The target is the PTS ascorbate transporter subunit IIB from Nocardiopsis gilva: MKILAVCGMGIGTSVILTTNISKAAHDLGLDAEIEVADIWTADGAAADADVVMTSGELAAELGDVGVPVAVIDDFLDADEVRARLAAAIGH

The starting binder is an antibody Fv with a heavy chain (HC) and a light chain (LC), each numbered sequentially from its first residue: VH: EVQLQQSGPELVQPGASVKISCKTSGYNVTGLYTHWVKQSHGKSLEWIGGIIPSNGKASYKQSFKDKATLTVDKSSSTAYMELNSLTSEDSAVYYCATNIFAYWGQGTLVTVSA VL: DILLTQSPAILSVSPGERVSFSCRASQSVQKLLHWFQQRINGSPRLLIEYASRLASGIPSRFSGSGSGTDFTLTINSVESEDIADYYCQQIFGDEFTFGSGTKLEIK

The two are predicted to dock like this:
């Protein structure tokens, strides 16, 4: 499956979020490919994604992208990231 | 187990370019950043930049933006760093590292001869 | 640029002693600070992630504390294999930076 991480402009948030998405996918037994987009490229990238994972602020900016959106309050919280991914994909 | 295997040492002349490779194995999850770090003899570590295979997008420390070019071959799980216009100040050990720097390559010594 | 200042430059201790390493950031990095060990001729090794979380495979004699601008790495009882350079790193900013390092020597 393809998971799209939508992050702010800095690499630091992308590194943190992708690390915790990778851990979550592994823990859930998913064969996942992780992609990263910023707000400017997210609509195009979301077309090929199975789930979008992002912050509440960016989720509001994205609007309806046609796939499930998991909103993460704390990118550092690996348990939250796993729970939100599982909920978004129907686990 | 995650392993990063870097290409061997380089002895090069001033003004030349060099391209260093970093092959990752033991990755069961795609799309993680590969970072590059410089360590000059007797000095601290300097982050050069990072690249993610999913879109090939690289981020650079401003001071390395005109010195280094990061690329990635997703099909071979190999990241590359090219250093251009080499001077003696570029002589260093260069490391690759994973996403949150949990795993590091063995380092590649680049020596720019006078 | 977020500057990380490590002090002291050199720590010299006897085996079994408790030792602490200081890292101070020029602005808050929250908890987004890592600690690394580098033995002579070795690659950096992640010890502590996110200021206080012990990295996988690292002995429990290592610990980290702090938040914001002031961070501490502690070795509860130093062993001879701990002879190394120690670096802090922040991943808060748009550019990652490392401290200048502290060398640990065993008397």
């Amino acid at each position: 499956m393809k998971i799209l991480a939508v992050c702010g402009m800095g690499i630091g948030t992308s590194v943190i979020l992708t690390t915790n998405i990778s851990k979550a996918a592994h823990d859930l037994g998913l064969d996942a490919e992780i992609e990263v987009a910023d707000i400017w490229t997210a609509d195009g990238a979301a077309a090929d994604a199975d789930v979008v994972m992002t912050s509440g602020e960016l989720a509001a900016e994205l609007g309806d992208v046609g796939v499930p959106v998991a909103v993460i309050d704390d990118f550092l919280d690996a348990d939250e990231v796993r729970a939100r991914l599982a909920a978004a994909i129907g686990h | 187990e995650v392993q990063l295997q870097q290409s061997g040492p380089e002895l090069v002349q001033p003004g030349a370019s060099v391209k260093i490779s970093c092959k990752t194995s033991g990755y069961n999850v795609t799309g993680l950043y590969t970072h590059w770090v410089k360590q000059s003899h007797g000095k601290s570590l300097e982050w050069i930049g990072g690249i993610i295979p999913s879109n090939g997008k690289a981020s650079y420390k401003q001071s390395f933006k005109d010195k280094a070019t990061l690329t990635v071959d997703k099909s071979s799980s190999t990241a590359y760093m090219e250093l251009n216009s080499l001077t003696s100040e570029d002589s260093a050990v260069y490391y690759c590292a994973t996403n949150i720097f949990a795993y590091w390559g063995q380092g590649t010594l680049v020596t720019v001869s006078a | 640029d977020i500057l990380l200042t490590q002090s002291p430059a050199i720590l010299s201790v006897s085996p079994g002693e408790r030792v602490s390493f200081s890292c101070r950031a020029s602005q808050s990095v929250q908890k987004l600070l890592h600690w690394f060990q580098q033995r002579i001729n070795g690659s950096p090794r992640l010890l502590i992630e996110y200021a206080s979380r012990l990295a996988s495979g690292i002995p429990s004699r290592f610990s980290g504390s702090g938040s914001g601008t002031d961070f501490t790495l502690t070795i509860n009882s130093v062993e001879s294999e701990d002879i190394a350079d120690y670096y802090c790193q922040q991943i808060f900013g748009d550019e990652f930076t490392f401290g200048s390092g502290t060398k640990l020597e065993i008397k």

Every structure and every binding outcome below is computed, resting on a model's own scoring of the interface; nothing has been measured.

## HC G50K with HC S54R

What happens when two small residues in or beside the second heavy-chain loop become long and positively charged? The candidate carries G50K and S54R.

Result: predicted binding is much weaker, so the working design stays as it was. Before the change, HC Gly50 only grazes target Ile11, while HC Ser54 packs against target Glu35. Neither new side chain is placed with confidence, so any attraction between Arg54 and Glu35 remains unproven. Added bulk and charge may simply fit poorly here, though the pair cannot be separated.

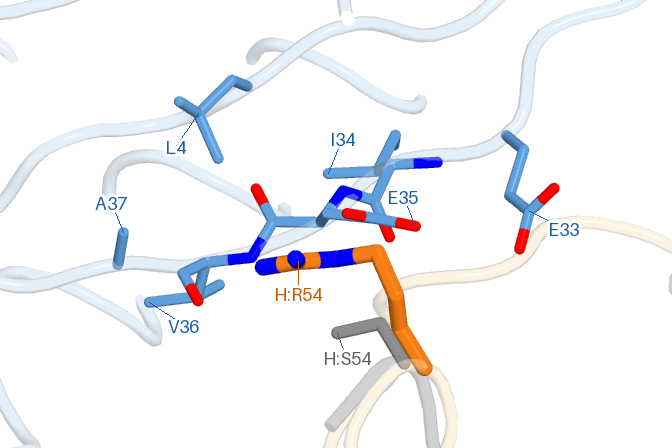
HC S54R laid onto the earlier design's pose, with the old side chain gray, the new one orange and target residues, including Glu33, Glu35 and Val36, blue. Only one of the repeated predictions is pictured each time, with dashes for its possible hydrogen bonds; only those that persist from model to model count as bonds in the text.

## HC N99T with LC Y50D

Can a shorter polar residue replace Asn99 in the third heavy-chain loop, while an acid replaces Tyr50 in the second light-chain loop? The mutations are HC N99T and LC Y50D.

Result: weaker predicted binding, and neither mutation is kept. HC Asn99 hydrogen-bonds to target Thr18, Thr19 and the backbone of Val15; Thr99 only packs on Val15. LC Tyr50 packs on target Leu76, a contact Asp50 lacks, although neighboring LC Glu49 gains a salt bridge with target Lys23. A likely factor is threonine's shorter reach, but the light-chain change may matter as much.

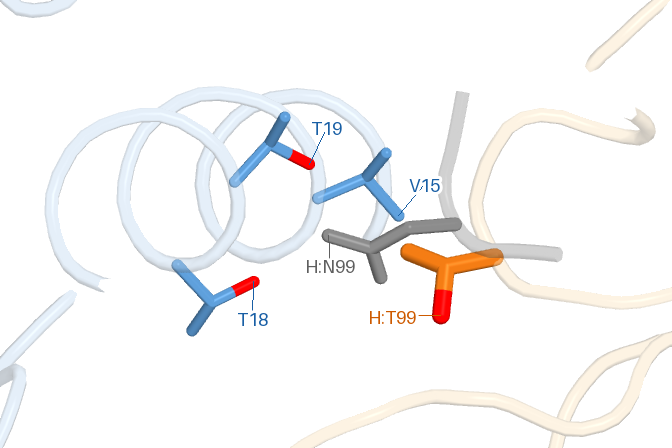
HC N99T beside target Val15, Thr18 and Thr19.

## HC Y33W with HC S54G

Does a larger aromatic ring in the first heavy-chain loop help, if the second loop is trimmed at the same time? This candidate pairs Y33W with S54G.

Result: predicted binding is stronger, and both mutations enter the working design. HC Trp33 still packs on target Ile11, Ser14 and Val15, as Tyr33 does, and adds a hydrogen bond to Thr18. HC Gly54 keeps only light contact around Glu33, Ile34 and Glu35. Tryptophan's larger aromatic surface plausibly contributes, but the gain belongs to the pair.

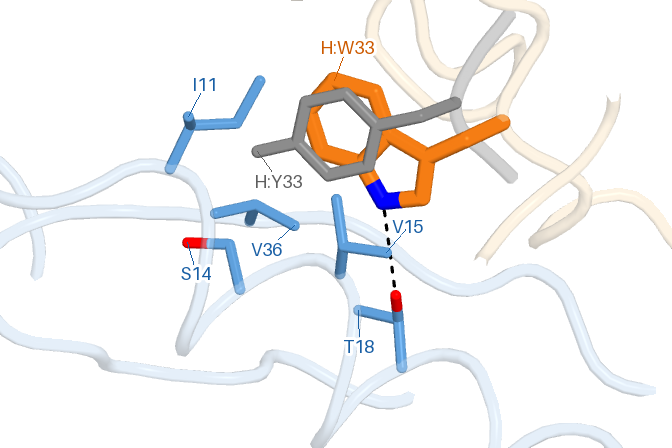
HC Y33W beside target Ile11, Ser14, Val15, Thr18 and Val36.

## HC N28S with HC K57V

What if a polar residue in the first heavy-chain loop gets smaller and a lysine in the second becomes nonpolar? The mutations are N28S and K57V.

Result: the model again predicts stronger binding, and both are carried forward. The contacts do not explain why. HC residue 28 has no steady target contact before or after, and Val57 touches target Val36 less than Lys57 does. Elsewhere, LC Asp94 begins to pack on target Gly10, while LC Tyr50 loses its contact with Ile16.

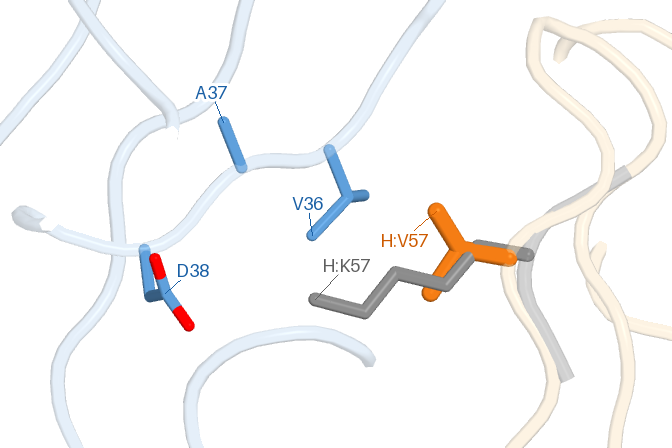
HC K57V beside target Val36, Ala37 and Asp38.

## HC I100L with HC A102D

Can the third heavy-chain loop be retuned by reshaping one nonpolar side chain and adding an acid nearby? The candidate has I100L and A102D.

Result: stronger predicted binding, so the working design takes on both. The direct contacts are modest: HC Leu100 lightly touches target Thr19, where Ile100 also reaches Val15, and residue 102 makes no steady contact in either form. The gains appear elsewhere. HC Leu32 packs on target Thr18, HC His35 packs on Ile11, and LC Asp94 forms a backbone-to-backbone hydrogen bond with Ile11. Why these mutations would bring that about is not clear from the contacts.

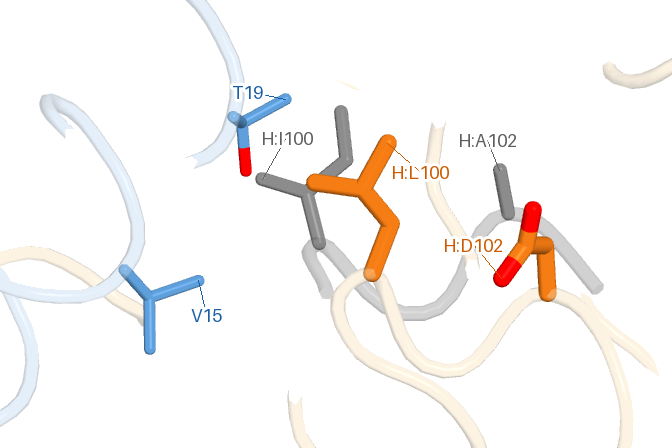
HC I100L and A102D, with target Val15 and Thr19.

## HC I52L with LC K31I

Are isoleucine and leucine interchangeable at HC position 52, in the second loop? The test pairs I52L with LC K31I, in the first light-chain loop.

Result: predicted binding is weaker, and the working design is unchanged. HC Ile52 packs on target Thr18, Ile34 and Val36; Leu52 keeps Val36, gains Glu35 and loses the other two. LC residue 31 lacks steady contact either way. The different branching of two similarly sized side chains may be what matters, with LC K31I a possible contributor.

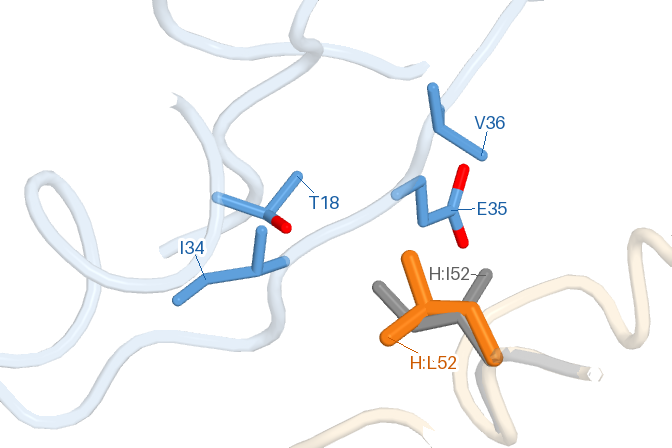
HC I52L beside target Thr18, Ile34, Glu35 and Val36.

## HC I52L with HC N99L

Does the same leucine fare differently when Asn99 also becomes nonpolar? Now I52L comes with N99L.

Result: weaker predicted binding once more, with nothing carried forward. Leu52 makes the same exchange of contacts. HC Asn99 hydrogen-bonds to target Thr19 in the working design, whereas Leu99 can only pack on it, since its side chain cannot hydrogen-bond. New contacts from HC Tyr27 to target Ser22 and from HC Ser28 to His26 do not make up the difference.

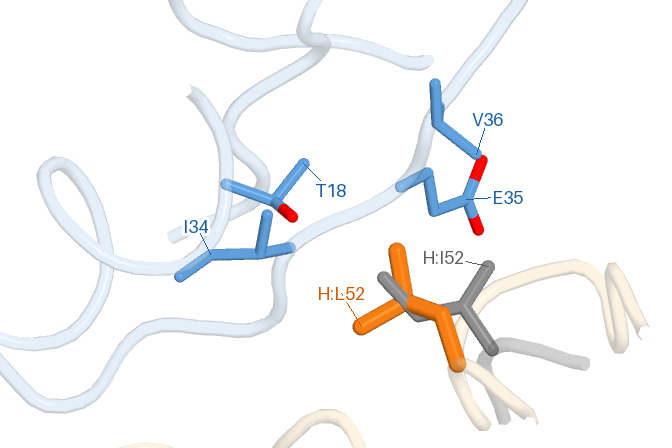
HC I52L, from the candidate that also carries N99L, beside target Thr18, Ile34, Glu35 and Val36.

## HC W33Y with HC G54S

What if the earlier tryptophan and glycine are both reversed, now that other positions have changed? The mutations are W33Y and G54S.

Result: predicted binding weakens, so Trp33 and Gly54 stay. HC Tyr33 still packs on target Ile11, Ser14 and Val15 but lacks tryptophan's hydrogen bond to Thr18. HC Ser54 gains packing on Glu35 and a side-chain hydrogen bond to the backbone of Val36, yet the total is no better. This agrees with the earlier swap, perhaps because tyrosine offers less aromatic surface, but the two positions have again moved together.

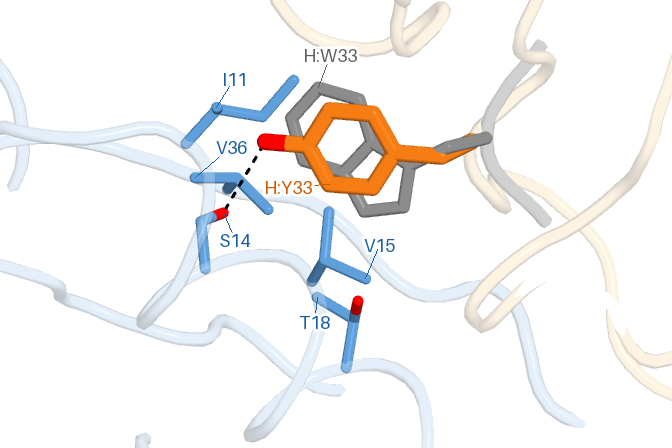
HC W33Y beside target Ile11, Ser14, Val15, Thr18 and Val36.

## HC L32Y with LC I91A

Can HC Leu32, in the first loop, become a larger, more polar aromatic while LC Ile91, in the third, shrinks? The candidate combines L32Y with LC I91A.

Result: predicted binding is about the same, and the working design stands. That is instructive, because HC Leu32 packs on target Thr18, Ser22 and Ile34, and Tyr32 holds none of these steadily. LC residue 91 makes only light contact in both forms. HC Leu100 gains packing on target Ile16, and a backbone hydrogen bond from HC Thr30 to Ser22 appears; these may offset the losses.

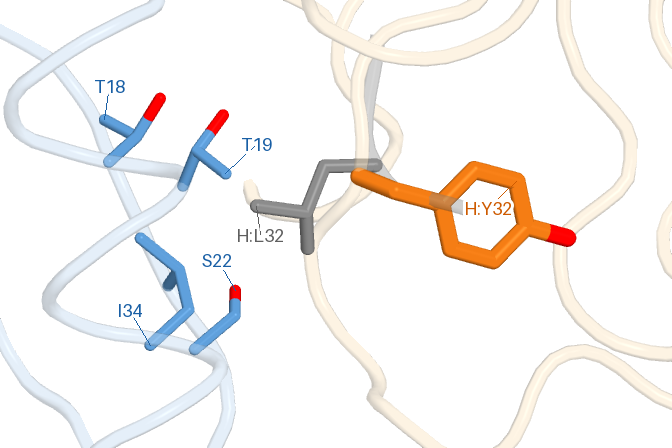
HC L32Y beside target Thr18, Thr19, Ser22 and Ile34.

## HC I52P with LC F96N

How much depends on HC Ile52 and on LC Phe96, in the third light-chain loop? Here they become proline and asparagine.

Result: much weaker predicted binding; both mutations are dropped. HC Pro52 keeps only the contact with target Val36. LC Phe96 packs on target Ile11, Gly12 and Val15, while Asn96 has no steady contact. The whole pose also shifts. Replacing a large aromatic with a small polar group probably costs nonpolar packing, but the proline may be equally to blame.

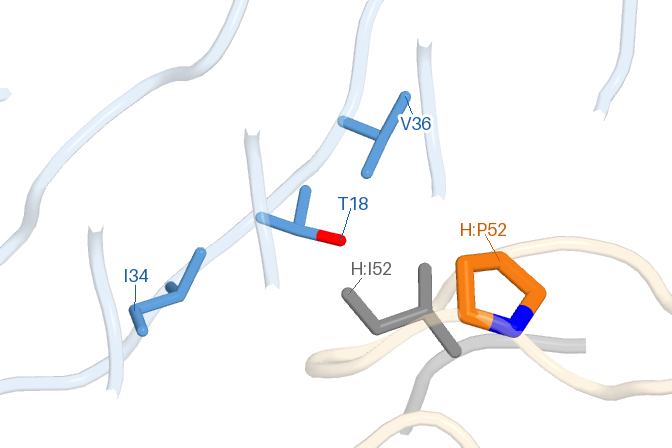
HC I52P beside target Thr18, Ile34 and Val36.

## HC V29Q with HC I52W

Would a much larger aromatic serve at HC position 52, with a polar residue at position 29 in the first loop? The mutations are V29Q and I52W.

Result: predicted binding is much weaker, leaving the working design as it is. HC Trp52 still packs on target Thr18 and Ile34, and gains a side-chain hydrogen bond to the backbone of Ile34. HC Val29, however, packs on Lys23 and His26 and uses its backbone to hydrogen-bond Ser22; Gln29 holds none of this. HC Leu32 also loses Thr18 and Ser22. Tryptophan's bulk may crowd the site, though V29Q could account for much of the loss.

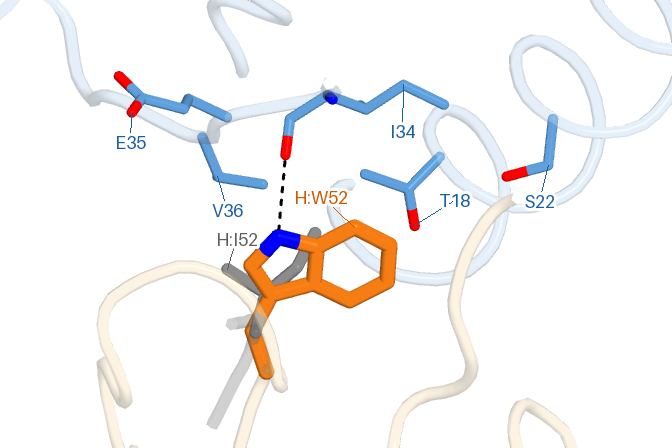
HC I52W beside target Thr18, Ser22, Ile34, Glu35 and Val36.

## LC L32I with LC G93N

Does the light chain tolerate a change of branching in its first loop and a side chain in place of glycine in its third? This candidate has LC L32I and G93N.

Result: weaker predicted binding, with neither mutation adopted. LC Leu32 packs on target Ile16 and Leu76; Ile32 keeps only Ile16. LC Gly93 shares a backbone-to-backbone hydrogen bond with target Gly12, which Asn93 reduces to slight contact. The added side chain may disturb that close approach, but either change could be responsible.

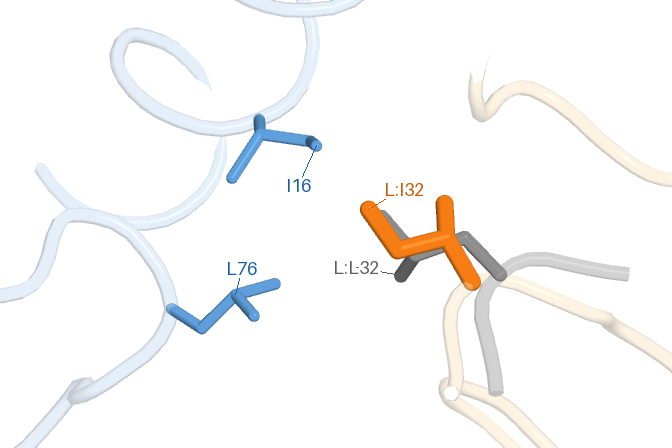
LC L32I beside target Ile16 and Leu76.

## HC I52L with HC N55R

Can a positive charge at HC position 55, in the second loop, make use of acidic Glu35? The candidate joins N55R to another I52L.

Result: the prediction is weaker binding, and the working design does not change. HC Asn55 packs on target Glu35 and hydrogen-bonds through its side chain to the backbone of Val36. Arg55 still packs on Glu35 but loses that hydrogen bond, and no salt bridge appears. Leu52 again gives up Thr18 and Ile34. Charge alone evidently does not repay these losses.

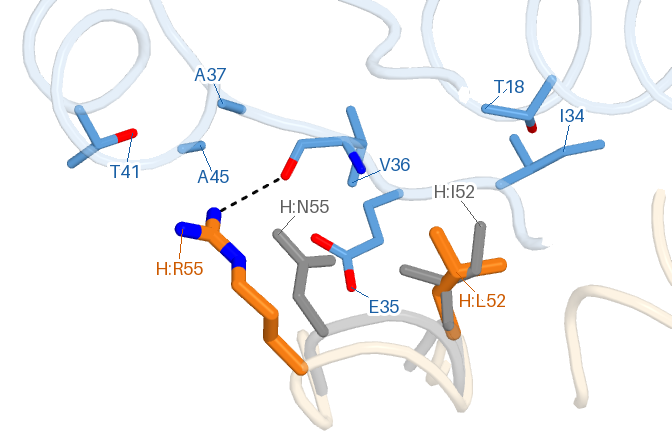
HC I52L and N55R, with target residues including Thr18, Ile34, Glu35 and Val36.

## HC L32F with HC N55T

What if HC Leu32 becomes a nonpolar aromatic and Asn55 a shorter polar residue? The mutations are L32F and N55T.

Result: predicted binding is much weaker, and both are set aside. HC Phe32 barely meets target Ser22, losing Leu32's packing there and on Thr18 and Ile34. HC Thr55 stays against Glu35 without the hydrogen bond to the backbone of Val36, perhaps because it is shorter than asparagine. Tyr32 also loses its packing without an overall penalty, so lost contact at position 32 alone is a doubtful explanation.

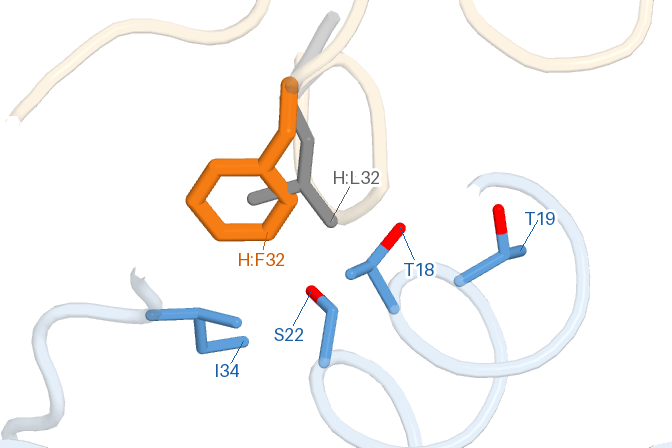
HC L32F beside target Thr18, Thr19, Ser22 and Ile34.

## HC G54V with HC N55F

Could the tip of the second heavy-chain loop work as a nonpolar patch? G54V and N55F put that to the test.

Result: much weaker predicted binding, so Gly54 and Asn55 remain. HC Val54 packs on target Glu35 and Val36, but Phe55 moves to Ala37 and gives up Asn55's contacts with Glu35 and the backbone of Val36. The pose shifts, and HC Ile52 no longer packs on Thr18. Bulky nonpolar groups probably suit this partly polar edge poorly, with the blame shared between the two.

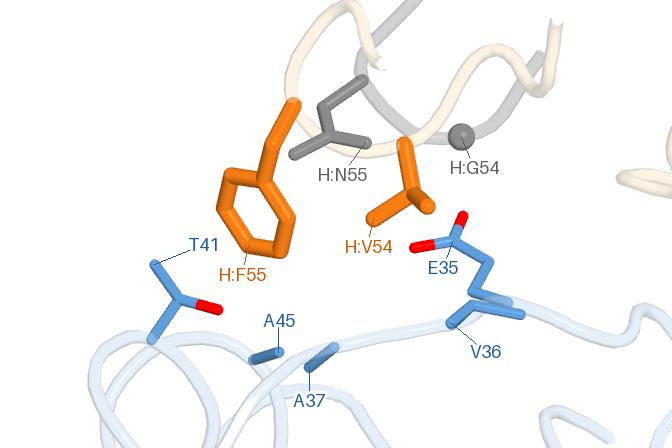
HC G54V and N55F, with the old binder laid onto the new pose and target residues including Glu35, Val36 and Ala37.

## What this target wants from a binder

The overall best is the working design with HC N28S, Y33W, S54G, K57V, I100L and A102D. Its predicted binding is much stronger than the starting design's: VH: EVQLQQSGPELVQPGASVKISCKTSGYSVTGLWTHWVKQSHGKSLEWIGGIIPGNGVASYKQSFKDKATLTVDKSSSTAYMELNSLTSEDSAVYYCATNLFDYWGQGTLVTVSA VL: DILLTQSPAILSVSPGERVSFSCRASQSVQKLLHWFQQRINGSPRLLIEYASRLASGIPSRFSGSGSGTDFTLTINSVESEDIADYYCQQIFGDEFTFGSGTKLEIK

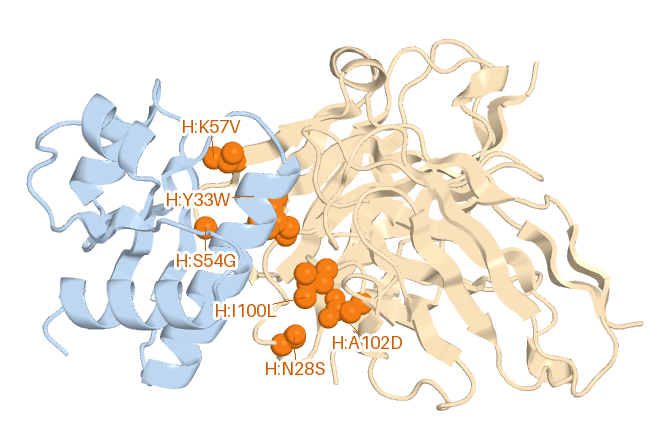
The whole final complex, with the target pale blue, the binder pale orange and the side chains that differ from the start as orange spheres.

The predictions favor a nonpolar, aromatic center against target Ile11, Ser14 and Val15. HC Trp33 and LC Phe96 fill it, and LC Leu32 extends it to Ile16 and Leu76. Tryptophan does better than tyrosine at HC 33 in both comparisons, though position 54 changes each time.

Beside it, HC 52 favors isoleucine: leucine, proline and tryptophan all accompany weaker predictions, always with a second mutation. HC 55 favors asparagine, which reaches both Glu35 and the backbone of Val36; arginine, threonine and phenylalanine each lose that hydrogen bond. HC 54 seems to want something small, as arginine and valine both appear in much weaker candidates. HC 99 favors asparagine over threonine or leucine, again with partners confusing the picture.

What to avoid, then, is bulk or added positive charge at the tip of the second heavy-chain loop, and polar replacements for the nonpolar residues at the center. HC 32 calls for more caution, since tyrosine comes out level and phenylalanine much weaker, in different pairings. Some gains, such as N28S with K57V, have no visible cause in the contacts, so a contact map is a guide to these predictions and not a full account of them.